Client: Which surface of the target does this minibinder cover?

Consultant: It lies across a largely hydrophobic patch of strands and helices, edged with charged residues, on a DUF1307 domain-containing protein from Leclercia. All structures and effects on binding here are computed, not measured.

Client: The target sequence is: MTVNRLTTALAVVLLAATAVGCDSTSENSRTFTNGAKESEITFTYYYEGDTITRQDTRSKITYRSMGAADEAQARQSIETMVTHYAGVKGAKYSAEYQPDAVLLRVSVNFSEVSDRDLCRLQGKEADCEKPSLSMAESAEHRLAQGFVEVK

The 88-residue starting binder, our first template, is: MSKKKRIKLVKKTVKAFEKALEILDEILDELEEKYEELKEKGDPKAEEVLELLEEVEEIRNKVANAYFIFYMNEIAPDVPYEDEDEEE

A model of the two together, with the target as the first chain:
Amino acid sequence: MTVNRLTTALAVVLLAATAVGCDSTSENSRTFTNGAKESEITFTYYYEGDTITRQDTRSKITYRSMGAADEAQARQSIETMVTHYAGVKGAKYSAEYQPDAVLLRVSVNFSEVSDRDLCRLQGKEADCEKPSLSMAESAEHRLAQGFVEVK
Amino acid sequence: MSKKKRIKLVKKTVKAFEKALEILDEILDELEEKYEELKEKGDPKAEEVLELLEEVEEIRNKVANAYFIFYMNEIAPDVPYEDEDEEE
């Protein structure tokens, strides 16, 4: 028997919204892309206040741009890259290999990620206490790295 | 290293990688054209050009792979950022 508190809380919120006649639920999100034709990467952050709660990353990476001669080499490079998500509760990834490119999708639900795993993903294992996930800082960093915000 | 100085260095490195790959692709185009010209004429030097073409392509692929790894580790990490200053 699983605790239904999350489902109950969502149901209460939705019932309150429908009781006042508004049925719309929305997540605040911000999306950033590097716009690169051969290694396009798009981050979507979902947040409440300034705290990021979930992230989706979509990438289309040509084998030529990653220096892979074929799909087998691309698979090896991608599998090495995604290893840091292995065993992280709340993280999922998939890869679709096309003739000349791979479509990579990563999804992380930070409410399910342990503090230790989050510190590891952020490179802070030695000083791990209570990491935070700032939307404003993340947006500032994406823009400073040449990403542009999209709707 | 300060955040601003790190961002500037990363951008400079991206430009260096992109320029290197552009030049290598231009060299490959020229070598491929020369190979086809010599091959059409039946010139035995076509084989020497083909060997160089293959070596330059291998180098180009190694540079592209290094750029991909650098980019994924330094520019497009998959985790949100926090504003945390380390002690001096």
């Amino acid at each position: 028997m699983t605790v239904n508190r999350l489902t109950t809380a969502l149901a209460v919120v939705l019932l309150a919204a429908t009781a006042v006649g508004c049925d719309s639920t929305s997540e605040n999100s911000r999306t950033f892309t590097n716009g690169a034709k051969e290694s396009e990467i798009t981050f979507t952050y979902y947040y409440e206040g300034d705290t990021i709660t979930r992230q989706d990353t979509r990438s289309k990476i040509t084998y030529r741009s990653m220096g892979a001669a074929d799909e087998a080499q691309a698979r090896q490079s991608i599998e090495t890259m995604v290893t840091h998500y292995a065993g992280v509760k709340g993280a999922k990834y998939s890869a679709e290999y096309q003739p000349d490119a791979v479509l990579l999708r990563v999804s992380v639900n930070f409410s399910e990620v342990s503090d230790r795993d989050l510190c590891r993903l952020q490179g802070k294992e030695a000083d791990c206490e209570k990491p935070s996930l700032s939307m404003a800082e993340s947006a500032e960093h994406r823009l400073a790295q040449g990403f542009v915000e999209v709707k | 290293m300060s955040k601003k100085k790190r961002i500037k260095l990363v951008k400079k490195t991206v430009k260096a990688f992109e320029k290197a790959l552009e030049i290598l692709d231009e060299i490959l185009d020229e070598l491929e054209e020369k190979y086809e010209e010599l091959k059409e004429k039946g010139d035995p030097k076509a084989e020497e050009v083909l060997e160089l073409l293959e070596e330059v392509e291998e180098i180009r692929n190694k540079v592209a792979n290094a750029y991909f790894i650098f980019y994924m580790n330094e520019i497009a990490p998959d985790v949100p950022y926090e504003d945390e200053d380390e002690e001096e």

What do Asn65Thr and Pro80Asp do to the binder?

Consultant: The predicted effect is negative. Thr65, in the second helix, keeps the hydrogen bond to the backbone of target Met66. In the binder's tail, Pro80 rests against target Tyr45, Ile52, Phe110 and Leu133, whereas aspartate makes little contact and the pose shifts. Losing that hydrophobic packing is the likelier cause.

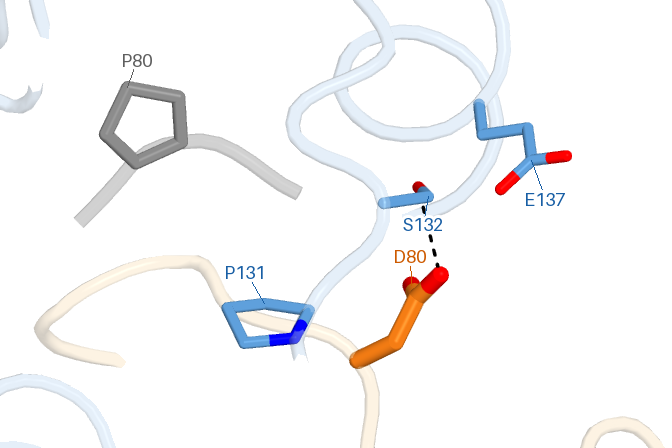
Pro80Asp near target Pro131, Ser132 and Glu137, with the old side chain overlaid in gray, the new one orange and target residues blue. Each close-up shows one of several predicted models, with close polar atoms joined by dashes; a bond that most other predictions lack is treated as absent in the text.

Client: And Val10Thr with Asn65Leu?

Consultant: This variant is expected to be a far weaker binder. Val10, in the first helix, has no consistent target contact, and leucine cannot make Asn65's side-chain hydrogen bond. No reliable pose emerges, so contacts cannot assign the blame.

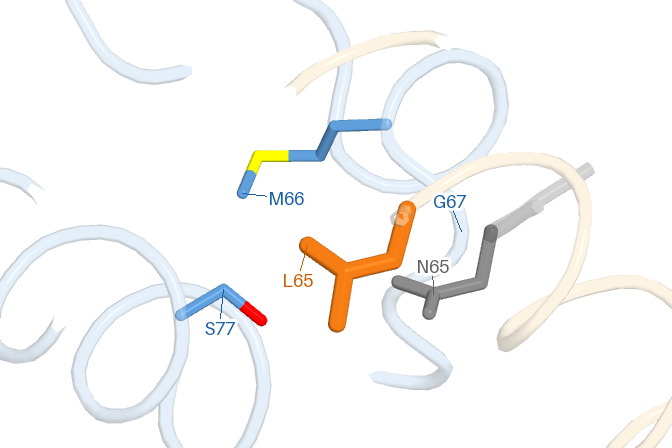
Asn65Leu with target Met66, Gly67 and Ser77.

Client: What about Val10Ser with Glu82Gln?

Consultant: A weaker binder is expected. The tail's salt bridge from Glu82 to target Lys124 disappears, and the pose moves. Ser10 stays off the target, though a polar residue there might disturb the binder's own fold.

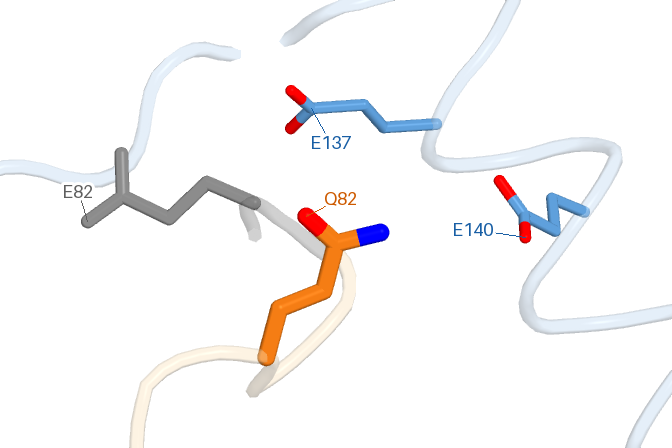
Glu82Gln, overlaid on the new pose, near target Glu137 and Glu140.

Client: How does Ile75Met fare?

Consultant: Its predicted effect is positive, and it enters the template. Near the end of the second helix, methionine keeps isoleucine's contact with target Gln145. A backbone hydrogen bond to target Arg142 goes, while binder Glu74 gains one to Gln145. The flexible, unbranched side chain may let the helix settle better.

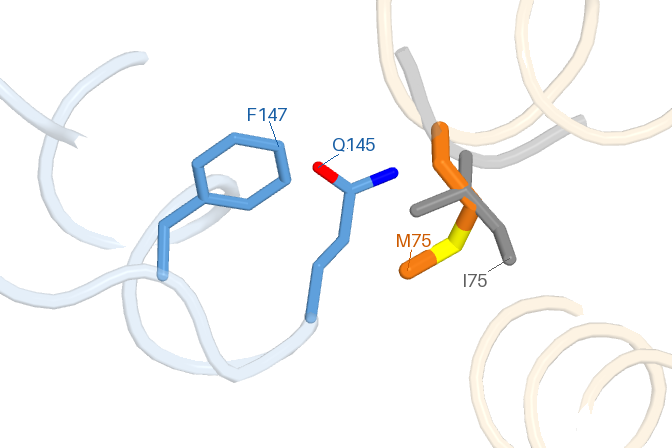
Ile75Met beside target Gln145 and Phe147.

Client: What follows from Lys3Trp and Lys11Leu?

Consultant: The variant is expected to be a stronger binder, and both first-helix substitutions are kept. Lys3 only grazes target His141, whereas tryptophan lies against Glu140, His141 and Ala144. Leu11 gives up a hydrogen bond to the backbone of target Ala144 but still meets Gln145. Binder Leu28 and Glu32 also gain contacts with target Arg5. A broad ring covering the target helix plausibly helps, but neither substitution is isolated.

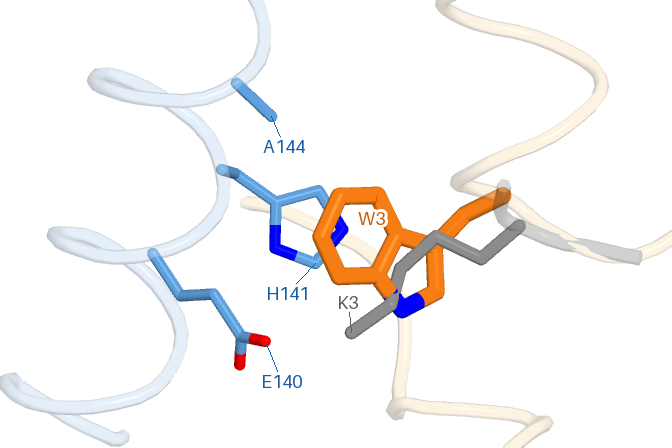
Lys3Trp with target Glu140, His141 and Ala144.

Client: And Ala76Tyr with Pro77Phe?

Consultant: The predicted effect is neutral, so the template stays. At the second helix's tip, Tyr76 reaches target Ile41, Thr57 and Val106, where alanine makes little contact. Phe77 trades a backbone hydrogen bond to target Arg142 for packing against Met81, His84 and Tyr85. The pose shifts, and losses elsewhere, including the target Arg5 contacts, may offset these gains.

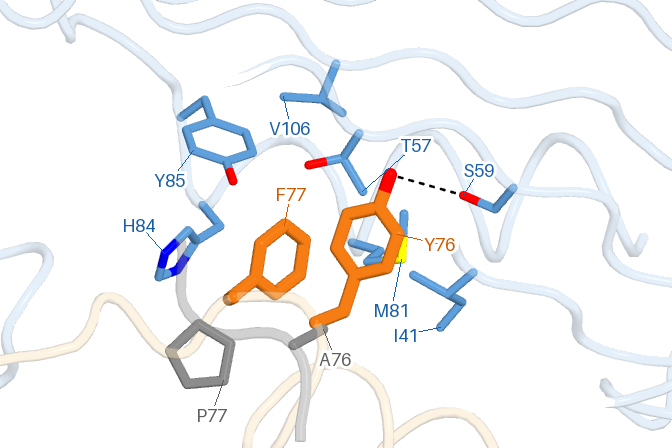
Ala76Tyr and Pro77Phe among target Ile41, Thr57, Met81, His84, Tyr85 and Val106.

Client: What does Ala76Tyr do alone?

Consultant: Predicted binding is essentially unchanged. Tyrosine contacts target Ile41, Thr57, Met81, Tyr85 and Val106 and hydrogen bonds to Ser59, while the Arg5 contacts again vanish. Filling this space brings no net gain.

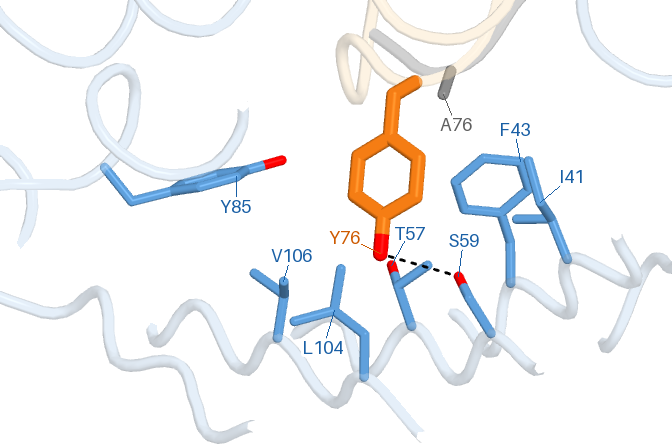
Ala76Tyr among target Ile41, Thr57, Ser59, Tyr85 and Val106.

Client: And Ala76Tyr paired with Tyr81Glu?

Consultant: It is expected to bind about as well as the template. Tyr76 occupies much the same site. In the tail, Tyr81 only brushes the target, as does glutamate, so there may be little to lose.

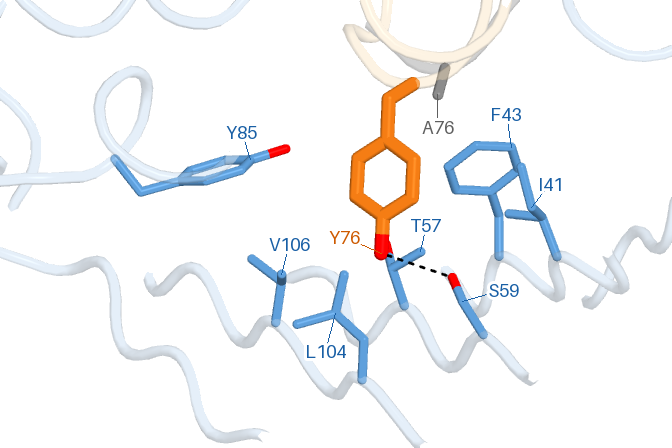
Ala76Tyr in this pairing, with target Ile41, Thr57, Ser59 and Tyr85.

Client: What about Asn65Leu with Asp78Ser?

Consultant: The prediction is level again. Leu65 loses hydrogen bonds to target Met66 and Ser77, and Ser78 exchanges the tail's hydrogen bond to target Tyr85 for a backbone one to Gln55. Leucine is tolerated in this setting, so its earlier large loss may reflect Val10Thr or the older template.

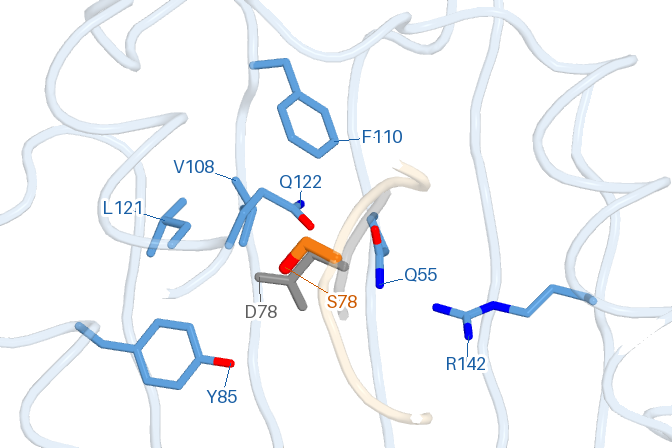
Asp78Ser near target Gln55, Tyr85 and Arg142.

Client: How do Pro80Thr and Tyr81Trp compare?

Consultant: No real change in binding is predicted. In this template Pro80 rests on target Ser138; threonine keeps that contact and adds His141. Trp81 reaches target Gln122 and Pro131. The contacts do not explain why this extra packing brings no benefit.

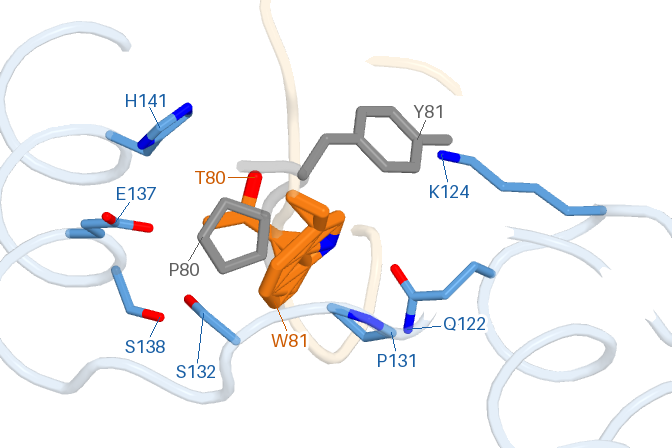
Pro80Thr and Tyr81Trp with target Gln122, Pro131, Ser138 and His141.

Client: And Ala64Leu with Asn65Gly?

Consultant: The predicted effect is strongly negative. Leu64 presses against target Arg64, which alanine only skims, and binder Arg60 loses its hydrogen bond to that residue's backbone. Gly65 forfeits the bonds to target Met66 and Ser77. Since Leu65 can lose those without net cost, crowding by Leu64 or a helix loosened by glycine seems more likely.

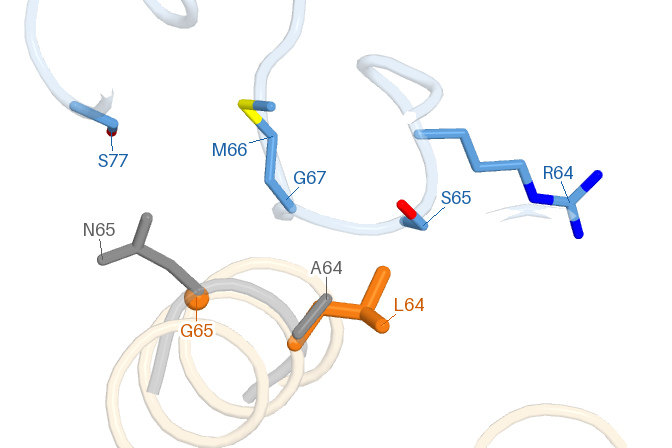
Ala64Leu and Asn65Gly beside target Arg64, Met66, Gly67 and Ser77.

Client: What happens with Trp3Ser and Ile7Tyr?

Consultant: This variant is expected to be a weaker binder. Serine loses tryptophan's packing against target Glu140, His141 and Ala144. One helical turn along, Tyr7 keeps isoleucine's contact with target Ala144 but not Gln145. That fits a useful role for Trp3, although either substitution could contribute.

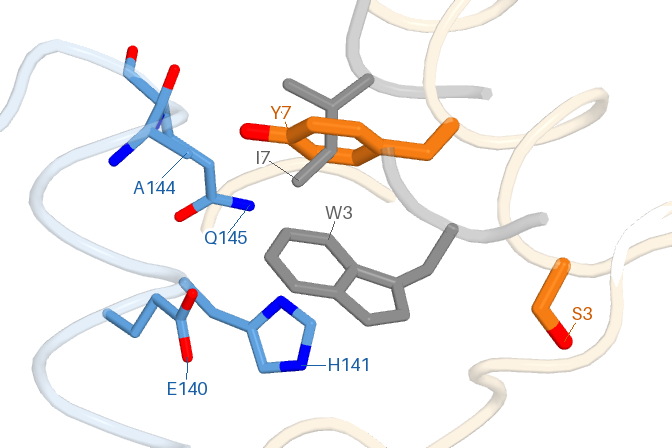
Trp3Ser and Ile7Tyr with target Glu140, His141, Ala144 and Gln145.

Client: And Glu58Asp?

Consultant: Its predicted effect is negligible. Neither acid at this second-helix position steadily touches the target. The target Arg5 contacts disappear here too, suggesting they count for little and are a doubtful explanation for the Tyr76 results.

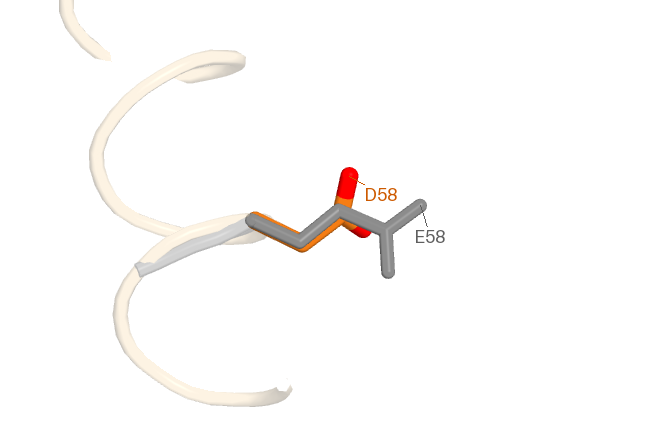
Glu58Asp, with no target residue close enough to draw.

Client: What do Pro77Phe and Val79Met do?

Consultant: Together their predicted effect is positive, and both join the template. Phe77 replaces proline's backbone hydrogen bond to target Arg142 with packing against Met81, His84 and Gln122. In the tail, Met79 keeps valine's contact with target Gln122 and swaps Phe110 for Pro131. The pose shifts, and binder Trp3 gains a hydrogen bond to target Glu137. The larger hydrophobic side chains may fit this surface better, but Phe77 brings no gain alongside Tyr76, so it cannot take sole credit.

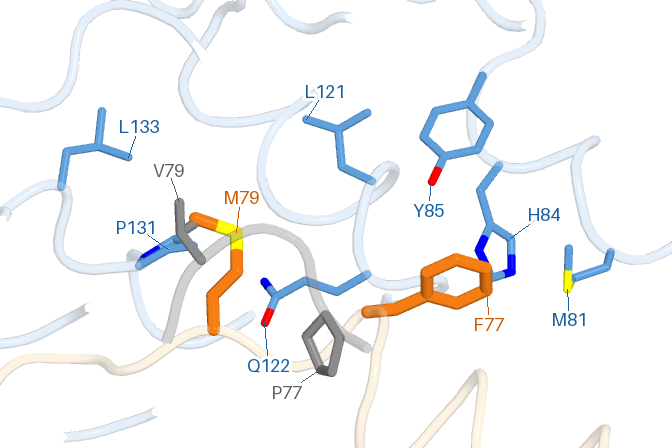
Pro77Phe and Val79Met among target Met81, His84, Gln122 and Pro131.

Client: How about Met75Val with Phe77Leu?

Consultant: Expected binding stays about the same. Val75 preserves the backbone hydrogen bonds to target Arg142 and Gln145, along with the Gln145 packing. Leu77 retains target His84 and Gln122 but loses Met81. Smaller hydrophobic residues appear adequate in this pose.

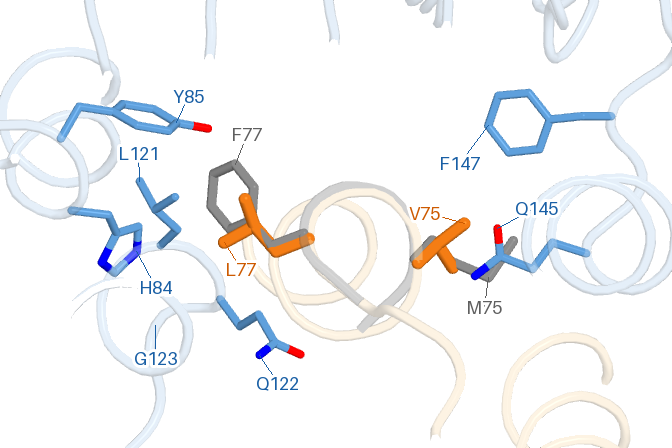
Met75Val and Phe77Leu near target His84, Gln122 and Gln145.

Client: And Glu57Tyr?

Consultant: The predicted effect is neutral, leaving the template unchanged. Tyrosine removes the second helix's salt bridge from Glu57 to target Arg64 and finds no steady partner, so that bridge appears dispensable.

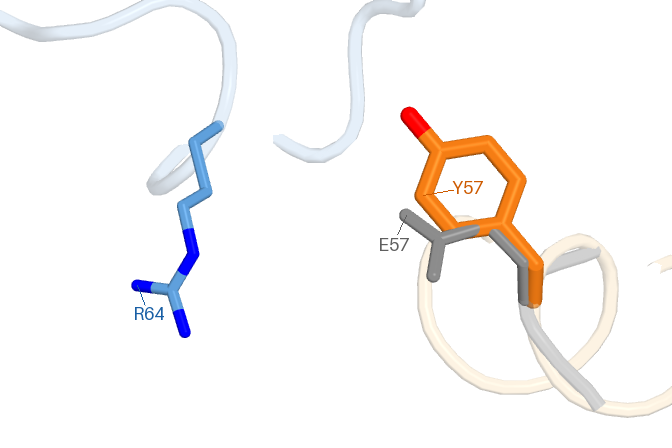
Glu57Tyr near target Arg64.

Client: Which design is best overall?

Consultant: The one carrying Lys3Trp, Lys11Leu, Ile75Met, Pro77Phe and Val79Met. It is expected to be a far stronger binder than the start, with a confidently modelled interface. Its sequence is: MSWKKRIKLVLKTVKAFEKALEILDEILDELEEKYEELKEKGDPKAEEVLELLEEVEEIRNKVANAYFIFYMNEMAFDMPYEDEDEEE

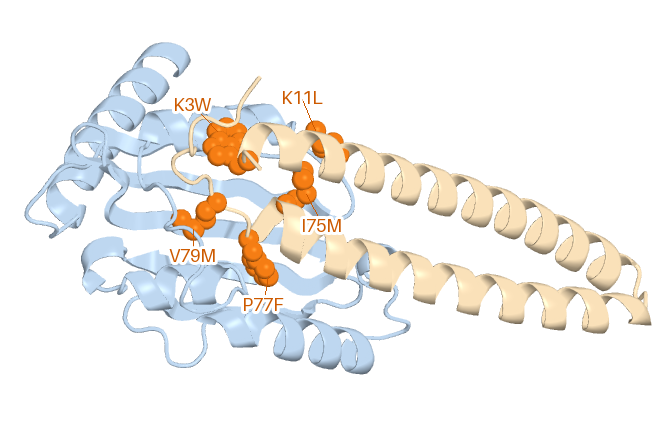
The final complex, with the target pale blue, the binder pale orange and substituted side chains as orange spheres.

Client: What does this target want from a binder?

Consultant: The predictions favor hydrophobic coverage in two regions. On the binder's first helix, a large aromatic at position 3 and aliphatic residues at 7 and 11 cover the target helix from Glu137 to Gln145. Around the second helix's tip, they favor methionine at 75 against target Gln145, phenylalanine at 77 against Met81, His84 and Gln122, and methionine at 79 against Gln122 and Pro131. Valine at 75 with leucine at 77 serves about equally. Binder Phe68, Tyr71 and Met72 supply central packing, although no variant tests them.

The predictions also favor keeping Val10, Ala64 and Asn65. They count against variants with a polar residue at 10, aspartate at 80, Leu64 with Gly65, or Ser3 with Tyr7, though each warning comes from paired substitutions. Extra bulk at 76 or 81 adds contacts without a predicted gain.